# Substitutions in an antibody Fv modelled against an Alkalibacillus thioredoxin family protein

A lone tryptophan on a helix is the landmark of this site on a thioredoxin family protein from Alkalibacillus. It lies beside a tyrosine and the N-terminal strand, beyond which runs a glutamate-rich helix. The binder is an antibody Fv. All structures and effects on binding described here are computed, and none is measured.

Target sequence: MSQTETLQSIEEVRAFVAENDHALLFISSQGCSVCSALWPRIQDELETYDNIALGYVDVDEVKEVSGEYLVFTAPITLVFQNQKEVMREDRFIRIEAFSEKMDLMLT

Starting Fv: VH: QVQLQQPGTELVKPGASVKLSCKASGYTFTKHRMHWVKQRPGQGLEWIGHIRPSYGITNYNEKFKRMATLTVDKSSSTAYMQLSSLTSEDSAVYYCARLITFRGNAMDYWGQGTSVTVSS VL: EIQMTQTTSSLSASLGDRVTISCRASQDIMNFLNWYQQKPDGTVKLLIYYANRLHSGVPSRFSGSGSGTDYSLTISNLEQEDIATYFCQQTKSSPETFGGGTKLEIK

Modelled complex:
Amino acid sequence: MSQTETLQSIEEVRAFVAENDHALLFISSQGCSVCSALWPRIQDELETYDNIALGYVDVDEVKEVSGEYLVFTAPITLVFQNQKEVMREDRFIRIEAFSEKMDLMLT
Amino acid sequence: QVQLQQPGTELVKPGASVKLSCKASGYTFTKHRMHWVKQRPGQGLEWIGHIRPSYGITNYNEKFKRMATLTVDKSSSTAYMQLSSLTSEDSAVYYCARLITFRGNAMDYWGQGTSVTVSS
Amino acid sequence: EIQMTQTTSSLSASLGDRVTISCRASQDIMNFLNWYQQKPDGTVKLLIYYANRLHSGVPSRFSGSGSGTDYSLTISNLEQEDIATYFCQQTKSSPETFGGGTKLEIK
């Protein structure tokens, strides 16, 4: 089971990225059916790892994320390693390829 | 043995302020958000807000933003909530609760609650 | 603001029964749903987090289920110590909100 938290301000997003050596931000929007379908898939792919933190952000709640992380569509999955963005996937994410990249990074 | 210690009661006059304390022990204080929750007698629970102790970052329910101020003292592992301009509608039990990291923002340990009575 | 509805405010059951307490969200909360037990003396404990994950030290007779907008807490083999009020909580969006509670009494 993957471990997640919701992030409700830009300050919380910044702290989340700063506090975790591996961090994933899932950036959603209100009423996004693709987001609702994809988020569980991301969690399932990462449930066996214990060295990555998963953060859920609603861009309609935390509007600063758009400008700070250059997010112009939803969903967007960002992965940070040691506070640096190393992966960015949009709604057309290929789950198998994503899973392979994550496995190389986390093992 | 995570513990959150809160004083039991506070009697306050209308228009006054009160500062409620929540002393944490048994864990690394700066690693967990501290939440505050209101419960009026016979009623449900209302989320007031939370604070991340490491950076002092707060997030408030807009309903409480004008009257509640959350702070921490990292050296004493104590969280505080100041409630200002109190009215009889603010009479309630006020809980502090620790957020369990990476568990869907759940609150795994709760204080015993402080009963605040606002009366003239 | 996401409204959480527990339509059953009070419930009576016998020792050994299986009871189910329902919680409905006004919009998809993506499993960001927690269950709490409040004893008559005011003591609050976490039971279930992220819709269906059992918190450490909670008896296995408690279980959570649901997704989207509809969630449930199930208590099997009801015991005397289960006399309490049960609250659901969503943490997907700020402000975090609680259901109105379901008071469980044992006859």

Binder residues carry HC (heavy chain) or LC (light chain), and unprefixed residues belong to the target. Numbering is sequential along each chain. Each step modifies the current lead, initially the starting Fv, and is compared with it.

## Step 1: HC N59Y

HC N59, in CDR-H2, hydrogen bonds to Q8 in a target loop. Tyrosine here is predicted to weaken binding sharply, and no reliable complex emerges. The ring may be too large for a space that suits a short amide. The starting Fv remains the current lead.

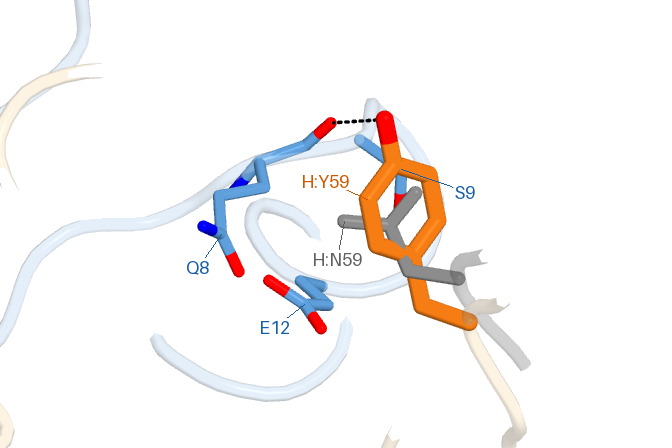
HC N59Y near Q8, S9 and E12, with the old side chain gray, the new one orange and target residues blue. In every panel, a dashed line is a polar contact in that particular model; the discussion ignores those that don't recur across predictions.

## Step 2: HC F102W + LC E96R

HC F102, in CDR-H3, rests against Q3, E5 and A53 and forms a backbone hydrogen bond with T4. LC E96, in CDR-L3, only grazes Q8. Predicted binding is essentially unchanged, and the pair is not kept.

HC W102 now lies against N20, LC R96 hydrogen bonds to T6, and LC R53 gains a salt bridge with E47. The bonds from HC N59 to Q8 and HC G104 to T4 disappear, so gains and losses may cancel.

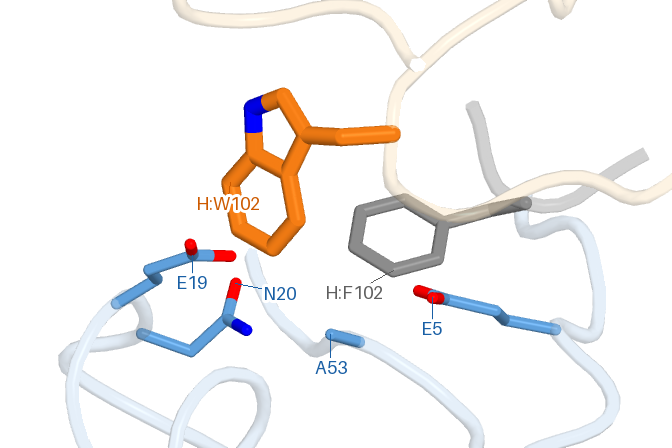
HC F102W near E5, E19, N20 and A53, with the old binder superposed on the new pose.

## Step 3: HC G104P + LC F32L

HC G104 bonds to the backbone of T4, while LC F32, in CDR-L1, packs against T6, W39 and Y56. Together the substitutions are predicted to weaken binding severely and are discarded.

The variant has no dependable pose. Proline lacks a backbone NH and restricts the loop, and leucine gives up a flat aromatic face, so either could be responsible.

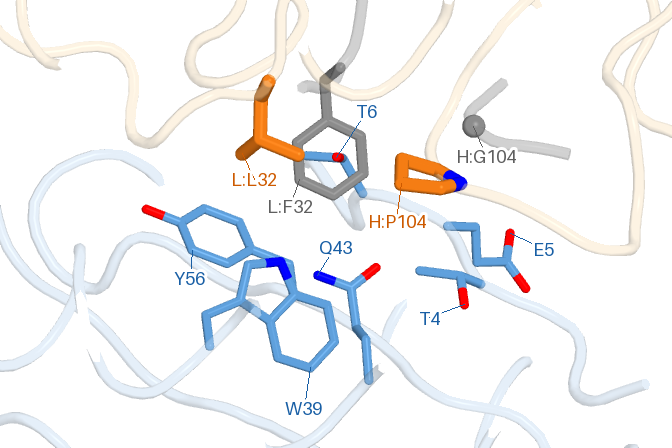
LC F32L and HC G104P with T4, E5, T6, W39, Q43 and Y56.

## Step 4: HC Y55F

HC Y55, in CDR-H2, lies against A15 and E19 on the acidic helix. Removing its hydroxyl has no appreciable effect on predicted binding. Phenylalanine touches the same residues, suggesting that the ring supplies the useful contact. The current lead keeps tyrosine.

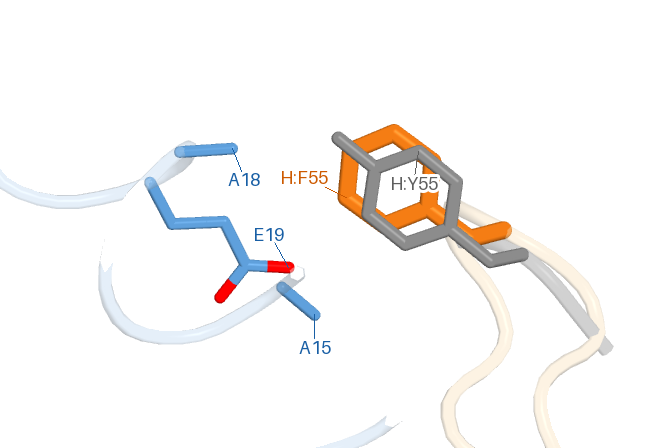
HC Y55F beside A15, A18 and E19.

## Step 5: HC R52N + LC F32Q

HC R52, in CDR-H2, forms salt bridges with E5 and E19, and LC F32 contacts T6, W39 and Y56. The two amides are predicted to weaken binding greatly, and neither is retained.

No credible complex is obtained. Asparagine lacks the charge and reach of arginine, while glutamine puts a polar group against aromatic rings. Their separate costs are unknown.

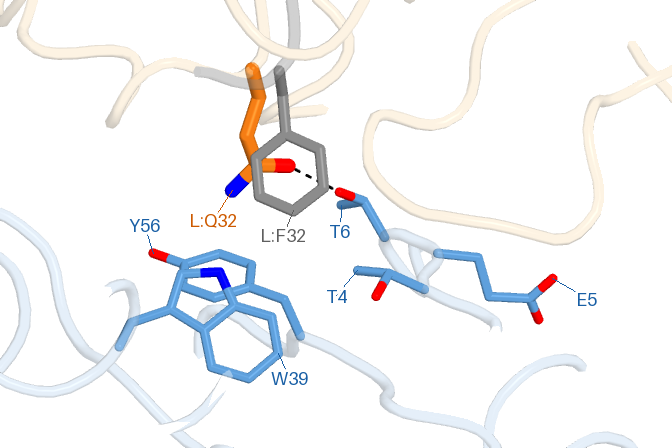
LC F32Q with T4, E5, T6, W39 and Y56.

## Step 6: LC M30F

LC M30, in CDR-L1, packs against W39 and Y56. Phenylalanine is predicted to strengthen binding, and this variant becomes the current lead.

The ring keeps those contacts and also reaches C35 and S36. A broad, rigid side chain probably covers this largely hydrophobic patch better than flexible methionine. Elsewhere, the LC T91 backbone gains a hydrogen bond to Q8, and HC R33 loses its bond to the T6 backbone.

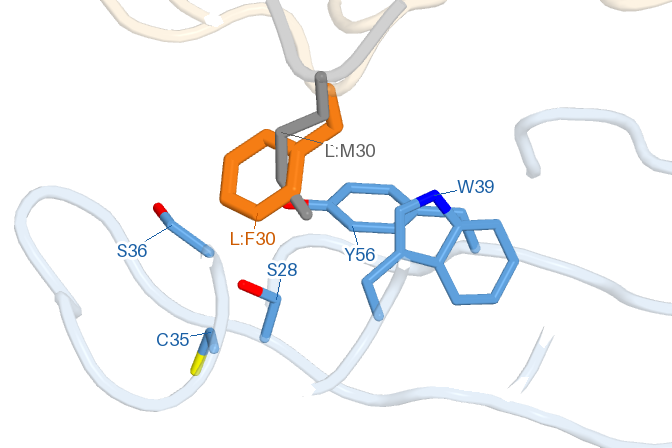
LC M30F among S28, C35, S36, W39 and Y56.

## Step 7: HC R33H + HC F102T

HC R33, in CDR-H1, makes salt bridges with E5 and E12. HC F102 now touches Q3, E5, F16 and A53, alongside its backbone bond to T4. With both replaced, predicted binding stays about level, so the current lead stands.

HC H33 hydrogen bonds to E5, and HC T102 scarcely reaches T4. Backbone bonding to T4 shifts to HC T101, away from HC residues 102 to 104. Neither original side chain appears indispensable, perhaps because the loop can rearrange.

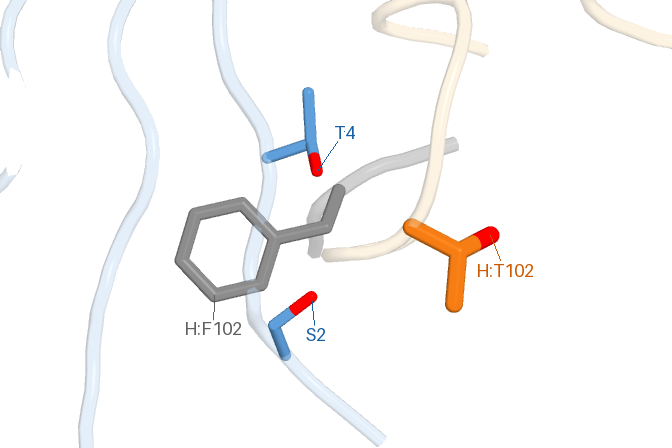
HC F102T near S2 and T4, with the old binder superposed on the new pose.

## Step 8: HC G104V + LC D28R

HC G104 pairs with the T4 backbone, and LC D28, in CDR-L1, hydrogen bonds to S36. This combination is predicted to weaken binding markedly and is dropped.

The binder cannot be placed with confidence. Valine, like proline, may distort a loop that relies on glycine's flexibility. Replacing a short hydrogen bond acceptor with a long cation near S36 could also contribute.

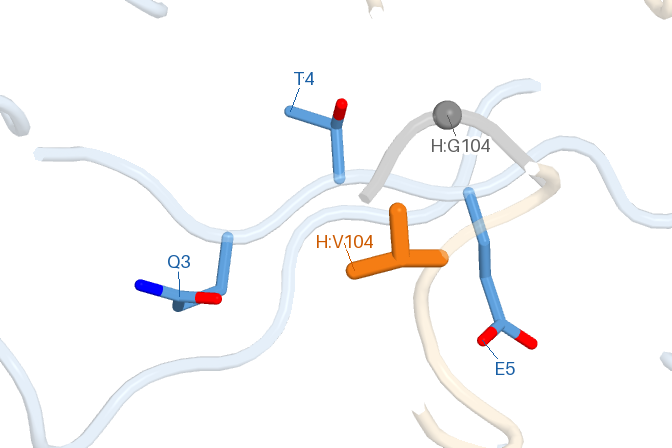
HC G104V near Q3, E5 and T4, with the variant superposed on the earlier design's pose.

## Step 9: HC R52V + LC Q27T

In the current lead, HC R52 contacts A15 and forms a salt bridge with E19. LC Q27, in CDR-L1, merely brushes Q30. The pair is predicted to weaken binding drastically and is not adopted.

No trustworthy pose results. Since LC Q27 is peripheral, loss of the arginine facing the acidic helix is the likelier cause, although it is not isolated.

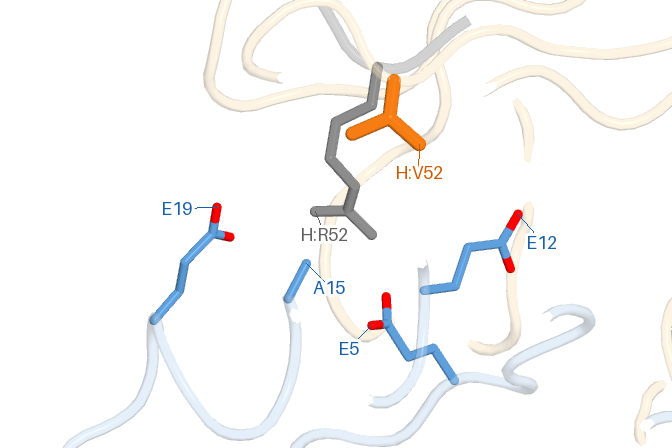
HC R52V with E5, E12, A15 and E19.

## Step 10: HC N105F + LC F32Y

HC N105, in CDR-H3, packs against E5 and T6 and hydrogen bonds to both the backbone and side chain of T6. LC F32 touches E5, T6, W39 and Y56. Much weaker binding is predicted for the variant, which is set aside.

Its placement is uncertain. Phenylalanine cannot reproduce the asparagine's hydrogen bonds, and both substitutions add bulk around T6, possibly crowding the strand.

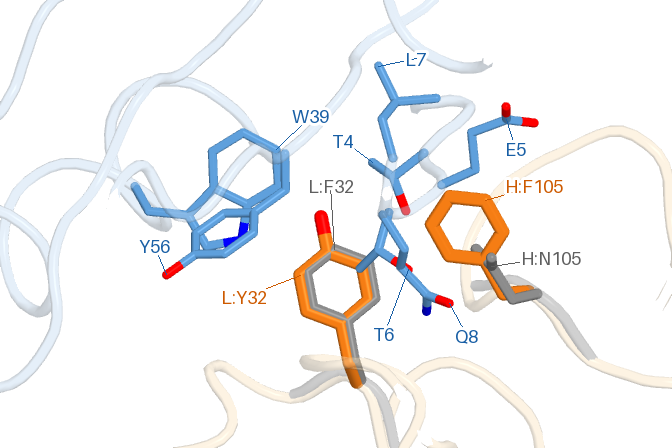
LC F32Y and HC N105F near T4, E5, T6, Q8, W39 and Y56, with the variant superposed on the earlier design's pose.

## Step 11: HC F102G + HC R103K

HC F102 packs against Q3, E5, F16 and A53, and both it and HC R103 bond to the T4 backbone. These substitutions are predicted to strengthen binding substantially, making this variant the current lead.

HC G102 and HC K103 preserve the backbone bonds, and LC F32 gains contact with T4. The lost ring packing means that contacts alone do not explain the gain. Glycine may let CDR-H3 settle along the strand more easily than phenylalanine, tryptophan or threonine, but lysine may share the credit.

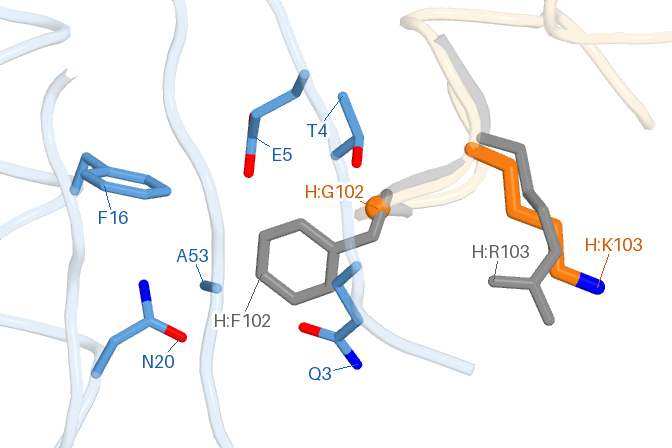
HC F102G and HC R103K with Q3, T4, E5, F16, N20 and A53.

## Step 12: LC K92R + LC E96Y

In CDR-L3, LC K92 lies against Y56 and forms a salt bridge with D58, while LC E96 now hydrogen bonds to Q8. Changing both is predicted to weaken binding, and the current lead is retained.

LC R92 keeps the lysine's contacts and adds a hydrogen bond to Y56. LC Y96 both bonds to and packs against Q8. However, HC N59 and LC T91 lose their bonds to Q8, and HC R52 leaves A15, suggesting that the larger side chains disturb the surrounding fit.

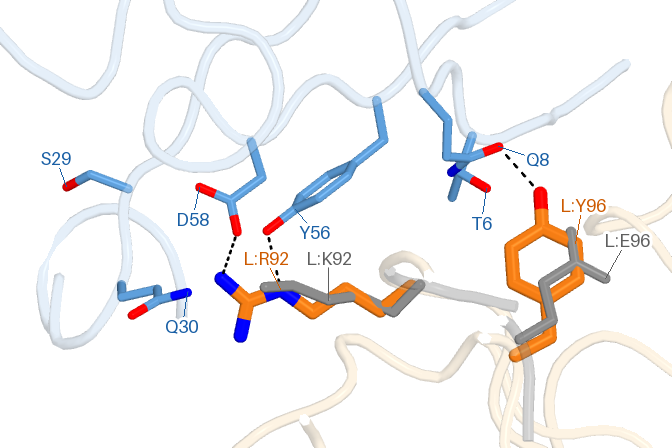
LC K92R and LC E96Y with T6, Q8, S29, Q30, Y56 and D58.

## Step 13: LC F32P + LC T91H

LC F32 spans T4, E5, T6, W39 and Y56, and the backbone of LC T91, in CDR-L3, hydrogen bonds to T6 and Q8. The substitutions are predicted to weaken binding steeply and are not carried forward.

No convincing complex forms. Proline removes the ring bridging the strand and the aromatic patch, and histidine may displace the CDR-L3 backbone. Either is a plausible cause.

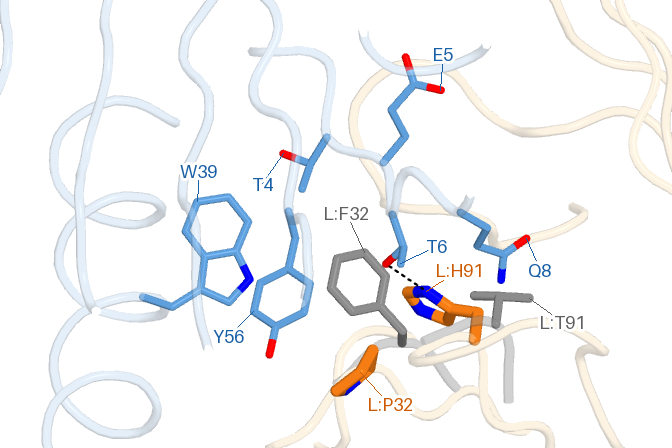
LC F32P and LC T91H with T4, E5, T6, Q8, W39 and Y56.

## Step 14: HC R52F + LC K92R

HC R52 contacts A15 and forms salt bridges with E12 and E19, while LC K92 engages Y56 and D58. Predicted binding weakens, leaving the current lead in place.

HC F52 makes only glancing contact with A15 and E19, and HC S54 loses its hydrogen bond to E19. LC R92 keeps the D58 salt bridge and hydrogen bonds to Y56 but no longer packs against it. Lost charge pairing on the helix probably matters, although LC R92 may also contribute.

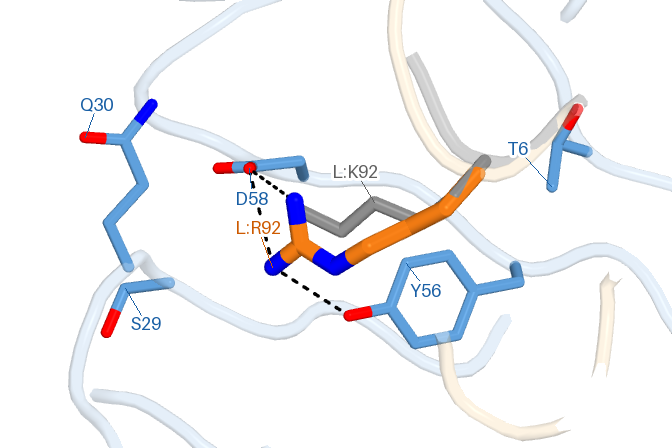
LC K92R with T6, S29, Q30, Y56 and D58.

## Step 15: LC E96Y

LC E96 hydrogen bonds to Q8. Tyrosine alone leaves predicted binding about the same and is not kept.

LC Y96 bonds to and packs against Q8, and the LC K92 backbone gains a bond to it, perhaps offsetting those lost from HC N59 and LC T91. This points to LC K92R, alone or combined with tyrosine, as the liability in step 12.

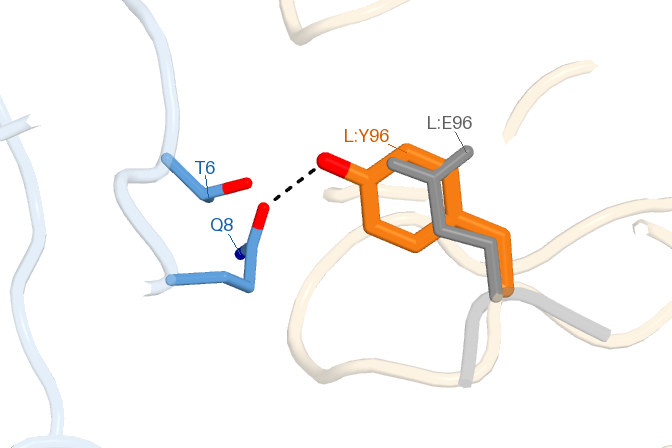
LC E96Y beside T6 and Q8.

## The resulting design

The best design carries LC M30F + HC F102G + HC R103K. It is predicted to bind much more strongly than the starting Fv, with a confidently modelled interface.

Final Fv: VH: QVQLQQPGTELVKPGASVKLSCKASGYTFTKHRMHWVKQRPGQGLEWIGHIRPSYGITNYNEKFKRMATLTVDKSSSTAYMQLSSLTSEDSAVYYCARLITGKGNAMDYWGQGTSVTVSS VL: EIQMTQTTSSLSASLGDRVTISCRASQDIFNFLNWYQQKPDGTVKLLIYYANRLHSGVPSRFSGSGSGTDYSLTISNLEQEDIATYFCQQTKSSPETFGGGTKLEIK

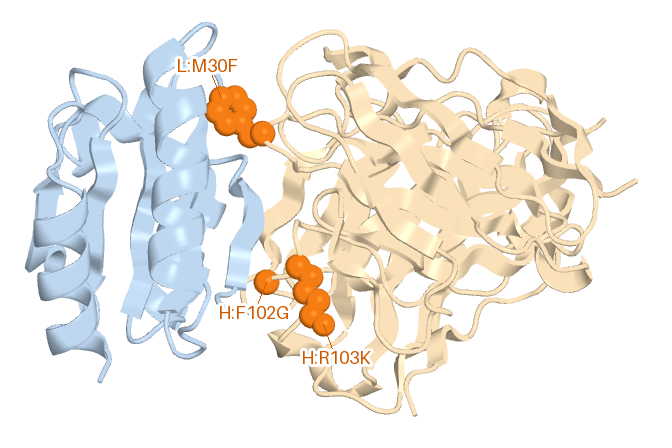
The whole final complex, with the target pale blue, the binder pale orange and side chains that differ from the start as orange spheres.

## What the predictions favor

Along the N-terminal strand, the predictions favor backbone pairing with T4 through a flexible CDR-H3, with glycine, lysine and glycine at HC 102 to 104. Compact amides at HC N105 and HC N59 suit T6 and Q8. The W39 and Y56 patch favors phenylalanine at LC 30 and, apparently, LC 32. The acidic helix favors a long cation at HC 52 and accepts tyrosine or phenylalanine at HC 55, while lysine appears preferable to arginine at LC 92, opposite D58.

The predictions argue against tyrosine at HC 59. They also discourage removing the HC R52 charge, replacing LC F32 or HC G104, and adding bulk around T6, although this evidence comes from paired substitutions.